User: The target is a CYTH domain-containing protein from a candidate division Zixibacteria bacterium.

Target sequence: MTLPQEIEIKLDLQKEENYNRLIERFQITNKPARQENYFFDSENMDLSKNGWALRLRIEKNKSSLSLKGTTSQSSGGLAIRDEIEISISDEIARKQAENGLREGWFPDEITHIIQPIVSTGNLAPRLHFINDRHRVNYSGGDIELLFEIDRTEFADGSIDYELEIELKNQLLYQKALAEVIAFLDSVQIVTVFQKRSKFARALKKEGMA

Starting minibinder: MSSFFSSEAREFMYEAARLILNAMEGKKSIPKEFKKLAKRFKKRFPGSKDAARGFAALARTYERELRER

Predicted structure:
Amino acid sequence: MTLPQEIEIKLDLQKEENYNRLIERFQITNKPARQENYFFDSENMDLSKNGWALRLRIEKNKSSLSLKGTTSQSSGGLAIRDEIEISISDEIARKQAENGLREGWFPDEITHIIQPIVSTGNLAPRLHFINDRHRVNYSGGDIELLFEIDRTEFADGSIDYELEIELKNQLLYQKALAEVIAFLDSVQIVTVFQKRSKFARALKKEGMA
Amino acid sequence: MSSFFSSEAREFMYEAARLILNAMEGKKSIPKEFKKLAKRFKKRFPGSKDAARGFAALARTYERELRER
């Protein structure tokens, strides 16, 4: 059985100036979507040690529980990882963040992965960070791309700026890469690939990796 | 501004990206075919600074990735 996959280009914007250039270039005037991210694991981080991240995300009308696998990183910025995602109401997501995840709540696919690794009764929130996301459409040639422009604030107060482009199909990578590199150059942003997920960066910042 | 390239110029850039990505997977230097393509592009679209910058940006991005390995 193959799991659904998330396929994306991940780019490090490096500094606030570059993030601001994108905001200005796209003439963004609305507030970003605020995403509150809680990652559940055992005290010993057994899911993470086995290549899994269990994320509860609170985002207005888009809240979810996701189990994400190890990222398969090709050359360049193409990231592919297994992902099981369950949409949940904002109310349920908030209650789960406050009260913990209930045993048996997961679909069988998640349960089959988690139960051999860790007792679900030992799962508690171990990491938290806030991500503010702008979603912006980019049109180039015969392709359409959704740019996700992220400002991430970690628990230690540090800030990362990132551009993510989710691809429906790995075959789009070549055209997407050409469009993105040319576009970033036109606004004087050096293309730098982001090699680590926000979760991986949060773990390192917290001394837990 | 988002339309830097005509459809024809875009096809050159997509082919350039394909050549670079194949080289990335093989961890090889920039292929001769990329350089030939860049020369053909300059002949077809003389004076197109935005497109010339696109080829250079693609090459620089790849060279940066090689150094980080």

Reply: All structures and outcomes here are computed from models of the binding interface, not measured.

User: What does M1W do, in the loop that begins the binder?

Reply: It is predicted to diminish binding sharply. The binder's M1 only grazes target R25, and with tryptophan there the binder has no reliable placement on the target. The bulky ring may be hard to accommodate, but so faint a contact does not explain the loss.

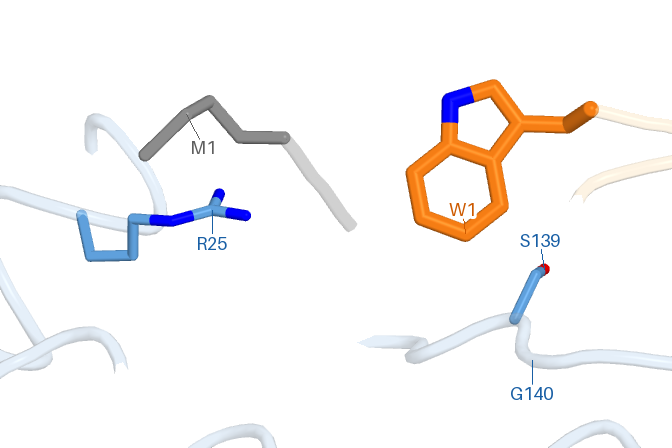
M1W is overlaid on the earlier pose near target R25, S139 and G140, with the old side chain gray, the new one orange and target residues blue. Only one of the repeated predictions is pictured each time, with dashes for its possible hydrogen bonds; the text goes by what most predictions agree on, which may be fewer bonds.

User: What about R60I, in helix 3?

Reply: Predicted affinity falls steeply. The binder's R60 forms a salt bridge with target D185, which uncharged isoleucine cannot do, and the mutant's position becomes uncertain. That suggests this charge pair helps hold the binder in place.

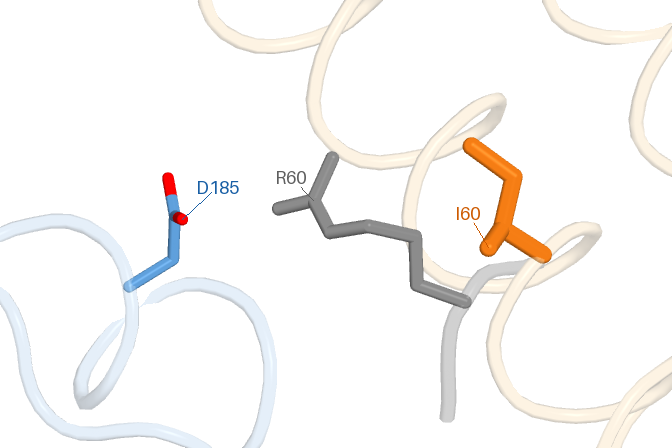
R60I is superimposed on the earlier pose beside target D185.

User: How does E25L in helix 1 fare with R53L and R64F in helix 3?

Reply: Together they are predicted to diminish binding greatly. In the starting binder, E25 brushes target S75, R53 engages target D185 through a salt bridge and a hydrogen bond to its backbone, and R64 hydrogen-bonds to the backbone of target T191. Hydrophobic side chains cannot supply those bonds, which may be why no convincing complex emerges, though no single edit can be blamed.

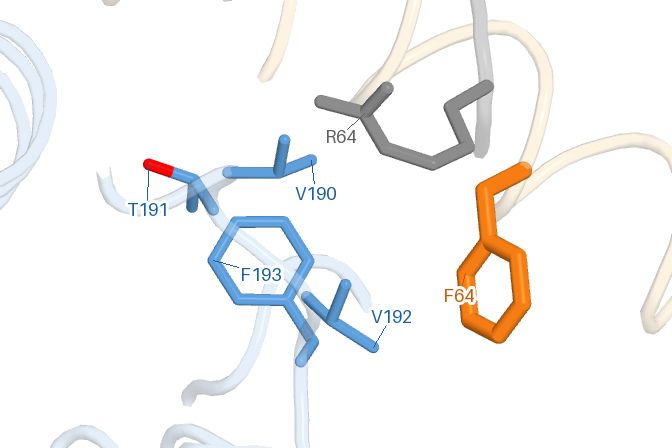
R64F is shown with target V190, T191, V192 and F193.

User: And M13A with E25P, both in helix 1?

Reply: This mutant shows a large fall in predicted affinity. The binder's M13 and E25 make only glancing contact with target A178 and S75, respectively, yet the mutant cannot be placed with confidence. The damage may lie within the binder, since proline tends to disrupt helices and alanine removes bulk that could support the fold.

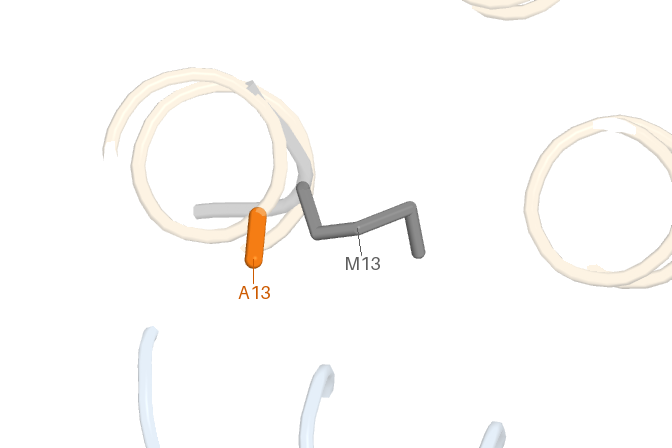
M13A is overlaid on the earlier pose, with no target residue near enough to draw.

User: What happens with Y14H, in the same helix?

Reply: Predicted affinity falls, so the starting binder remains the best design so far. Its Y14 lies against target K175, A178 and E179 and hydrogen-bonds to E179. Histidine keeps that bond but packs only against K175. The smaller ring seems to cover too little of the target helix.

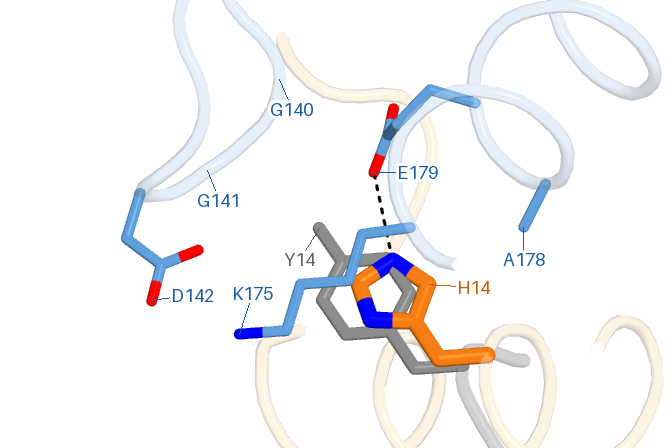
Y14H is shown with target residues including K175, A178 and E179.

User: What does T61V do in helix 3?

Reply: It is predicted to boost binding, and this mutant becomes the best design so far. Both threonine and valine rest against target I181, T191 and F193. Valine has nearly the same shape but replaces a hydroxyl with a methyl, which probably suits this largely nonpolar patch better.

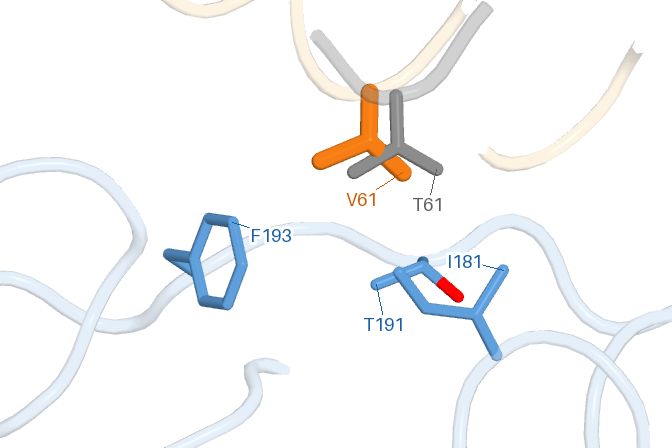
T61V is shown against target I181, T191 and F193.

User: With V61 carried forward, what about F4N in the opening loop and R10K in helix 1?

Reply: Predicted affinity is essentially unchanged, and neither edit is kept. The binder's N4 loses the contact F4 has with target F183. Its K10 hydrogen-bonds to the backbone of target G140, in place of arginine's packing on G140, G141 and E179 and salt bridge to E179. Binder F5 and Y14 also lose contacts, while binder M24 and E25 gain packing on target F193 and S75, perhaps balancing the losses.

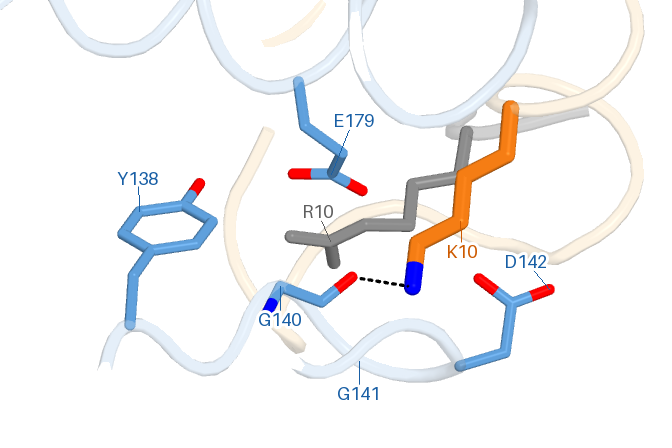
R10K is shown near target G140, G141, D142 and E179.

User: How about Y14I in helix 1 with R53K in helix 3?

Reply: The pair is predicted to diminish binding severely, leaving no dependable model of the complex. Isoleucine lacks the ring that binder Y14 lays over target K175, A178 and E179, and the hydroxyl for bonding to E179. Lysine retains the charge of binder R53 but may not reproduce its hold on both the side chain and backbone of target D185. Either edit could be responsible.

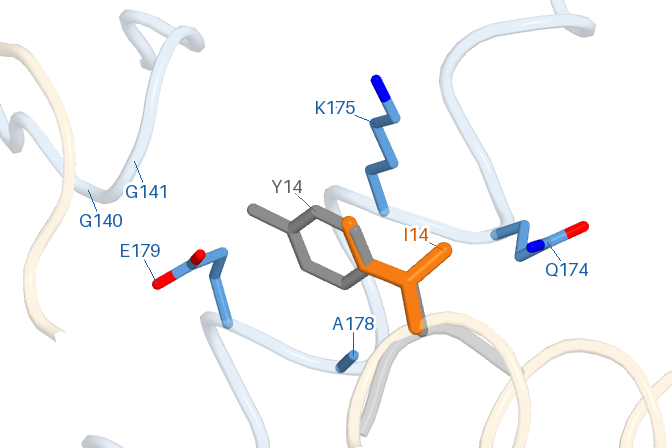
Y14I is superimposed on the earlier pose near target Q174, K175, A178 and E179.

User: What comes of A17F, L21F and M24L, all along helix 1?

Reply: Predicted affinity falls a long way. Before the edits, binder A17 meets target A178, binder L21 meets target Y173, Q174 and L177, and binder M24 meets target S75 and G76. Afterward, no clear binding arrangement is found. Two new rings may crowd the closely fitted helices, although the edits' effects cannot be separated.

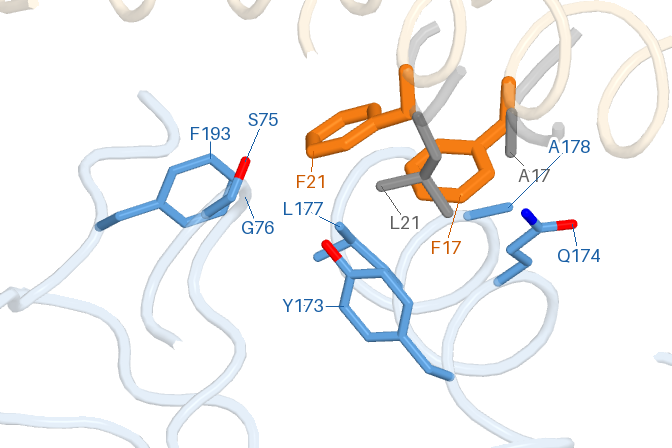
L21F and A17F are shown with target residues including Y173, Q174, L177 and A178.

User: And M1L in the opening loop with R18Q in helix 1?

Reply: These are predicted to boost binding strongly, and both join the best design so far. Where binder M1 skims target R25, L1 settles against target Y138 and A182, a plausible home for a hydrophobic side chain. Binder Q18 touches target Q174 less than arginine does. Elsewhere, binder M24, E25 and L58 gain contacts with target F193, S75 and A178, respectively, while packing on target F183 and salt bridges to target K195 disappear. The interface appears to readjust, and neither edit can take sole credit.

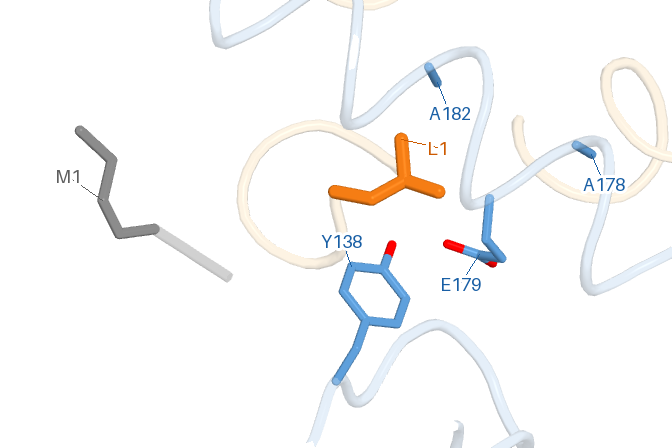
M1L is shown near target Y138, A178, E179 and A182, with the old binder overlaid on the new pose.

User: From there, what do A57V, L58E and V61I do in helix 3?

Reply: They bring a steep fall in predicted affinity, and the binder's placement becomes unreliable. Binder A57 sits against target D185, L58 against target A178 and I181, and V61 against target I181. Burying glutamate's charge on that nonpolar surface is likely costly, and the two enlarged side chains may add crowding.

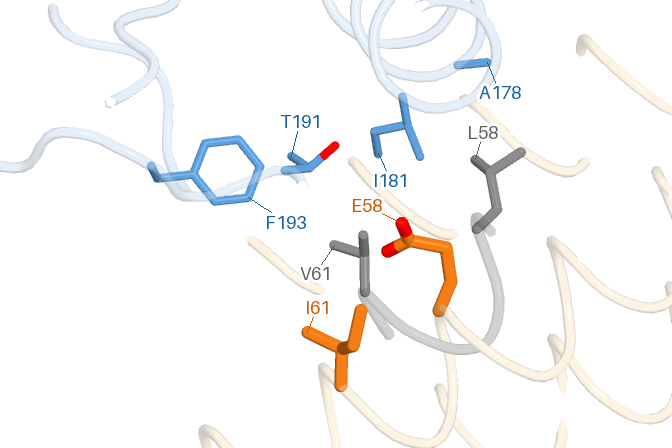
L58E and V61I are overlaid on the earlier pose beside target A178, I181, T191 and F193.

User: What about L21Y alone, in helix 1?

Reply: It is predicted to diminish binding. The binder's L21 nestles among target Y173, Q174 and L177, whereas tyrosine packs only against Y173. Binder Q18 gains packing and a hydrogen bond with target Q174, but binder Y14 loses its backbone bond to that residue. The long, flat ring apparently fits here less well.

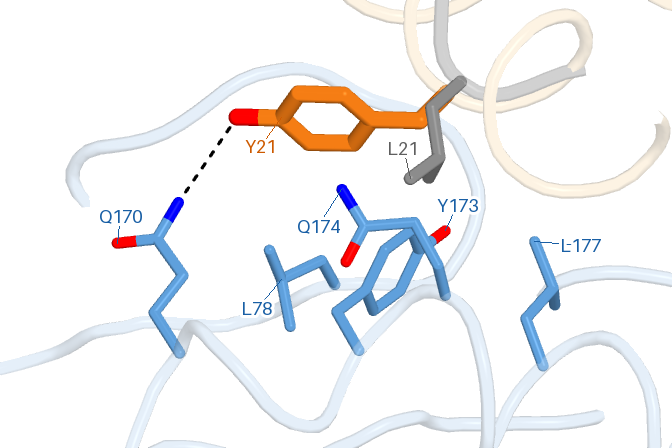
L21Y is shown with target residues including Y173, Q174 and L177.

User: And if L21Y is paired with R53V in helix 3?

Reply: Predicted affinity falls sharply against the best design so far. The contact changes match those of L21Y alone, so the extra loss points to R53V. The contacts do not explain it, since both R53 and V53 of the binder hardly reach target D185 in these models. Losing positive charge near that aspartate is one possibility.

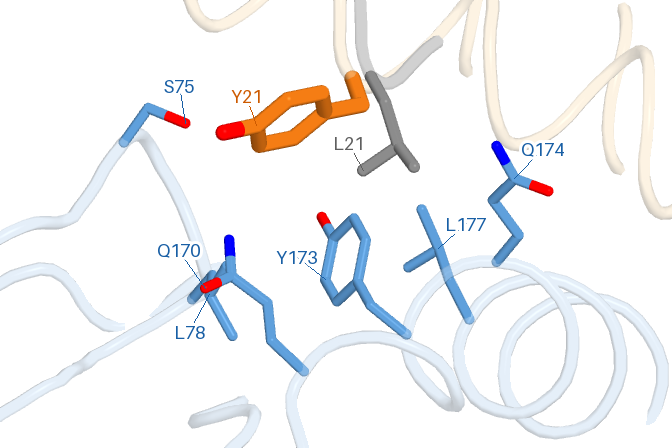
L21Y is shown near target S75, L78, Y173, Q174 and L177.

User: How does L21Q fare with S29G in a loop and P31K in helix 2?

Reply: Predicted binding holds about level, and the edits are not carried forward. The binder's Q21 keeps contact with target Y173 and trades target Q174 and L177 for G76. Binder positions 29 and 31 have no lasting contact with the target before or after. A flexible polar side chain thus seems tolerable at 21, unless the other edits mask a cost.

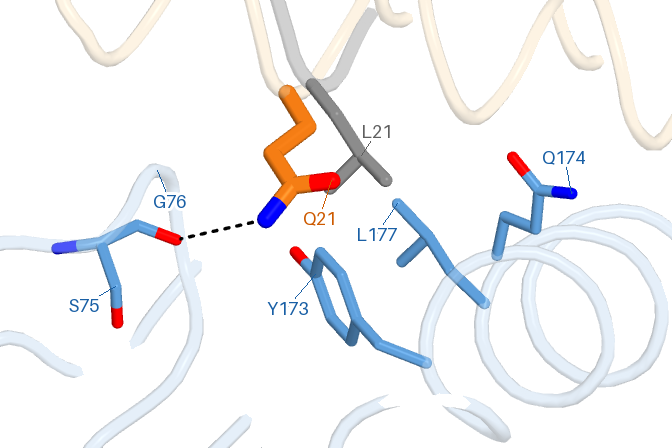
L21Q is shown with target S75, G76, Y173, Q174 and L177.

User: What about S3K in the opening loop with A23V and E25Y in helix 1?

Reply: Predicted affinity rises, making this mutant the best design so far. Binder E25 hydrogen-bonds to target S75, whereas Y25 lies against both S75 and L78. Neighboring binder M24 leaves target G76 for L78 and gains a backbone hydrogen bond to target S75. Binder positions 3 and 23 form no stable target contact in either design. Added packing by the ring is a plausible cause, but K3 and V23 may contribute indirectly.

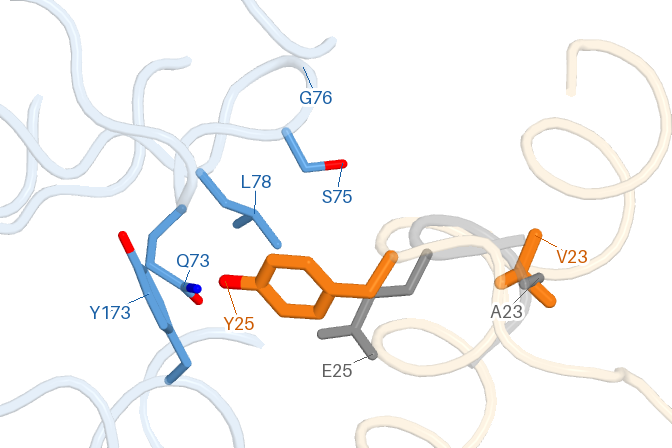
E25Y and A23V are shown with target residues including S75, G76 and L78.

User: With those three kept, what does M24Y do in helix 1?

Reply: The edit is predicted to diminish binding. Like methionine, binder Y24 touches target L78 and F193, and it adds packing on target K195 and hydrogen bonds to the backbone of target G76 and L78. However, its own backbone bond to target S75 goes, binder Y25 leaves S75, and binder Y14 loses its bond to target E179. Making room for the ring may disturb more valuable contacts than it creates.

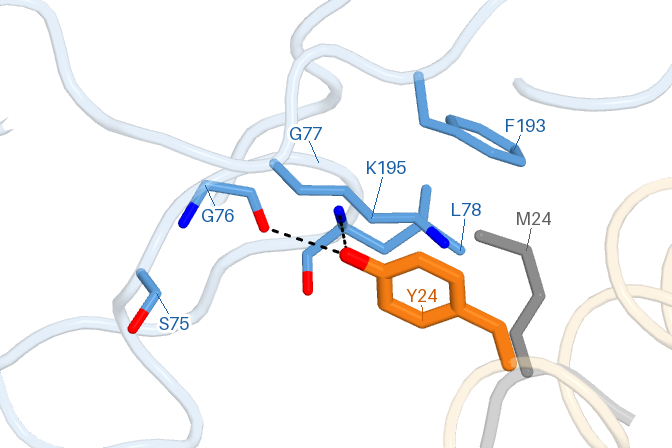
M24Y is shown near target S75, G76, L78, F193 and K195.

User: And R10K, L21Y and Y25E together in helix 1?

Reply: Predicted affinity falls heavily, and none is kept. The binder's K10 forms a salt bridge with target D142 instead of E179, its Y21 gives up target Q174 and L177, and its E25 trades packing on target S75 and L78 for a hydrogen bond to S75. Binder Y14 also loses its bonds to target Q174 and E179. L21Y is unfavorable alone in an earlier design, but each edit's share here is unclear.

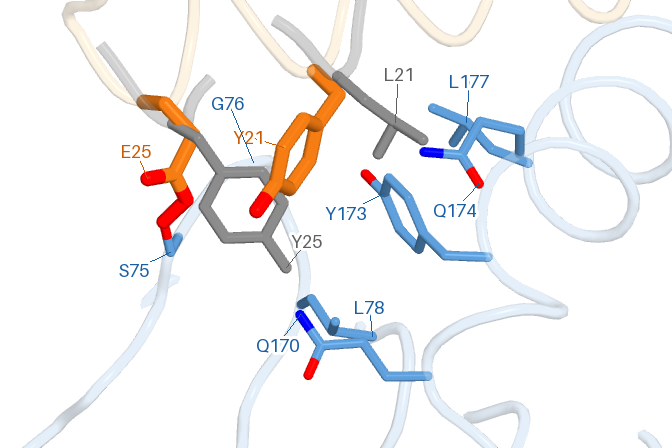
L21Y and Y25E are shown with target S75, L78, Y173, Q174 and L177.

User: Which design comes out best overall?

Reply: The one carrying M1L, S3K, R18Q, A23V, E25Y and T61V. Its predicted affinity is far above that of the starting binder, and its interface is modelled with confidence.

Final sequence: LSKFFSSEAREFMYEAAQLILNVMYGKKSIPKEFKKLAKRFKKRFPGSKDAARGFAALARVYERELRER

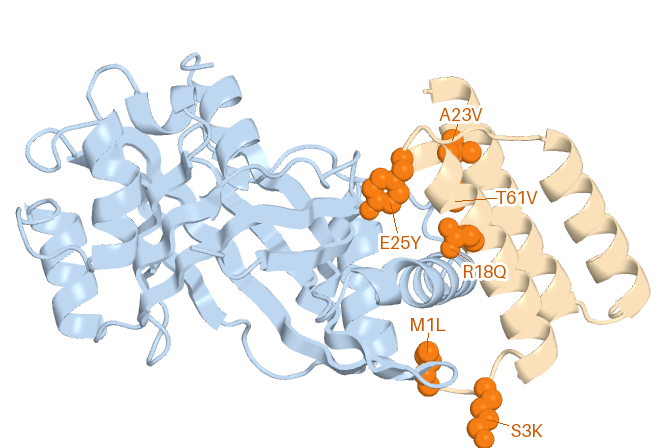
The final complex has the target in pale blue, the binder in pale orange and the side chains that differ from the start as orange spheres.

User: What does this target want from a binder?

Reply: The predictions favor snug packing along the target helix from Y173 to D185 and on nearby target F193. On the binder, that means a broad, hydrogen-bonding ring at Y14, probably a small side chain at A17, and medium-sized hydrophobic ones at L21, L58 and V61, though glutamine may serve at 21. Flexible M24 and aromatic Y25 suit the target surface around S75 and L78. Binder L1 and Q18 are favored as a pair, although L1 is not among the final design's steady contacts.

Around this core, the models favor binder R53 and R60 facing target D185. Binder R64 bonds to the backbone of target T191, and binder R10 and E68 pair with target E179 and K195, though none of these three is shown to be essential.

The predictions disfavor removing the positive charges near target D185, shrinking binder Y14, or placing tryptophan at binder position 1 or tyrosine at 21 or 24. Combined edits also caution against proline in helix 1 and charge at binder position 58.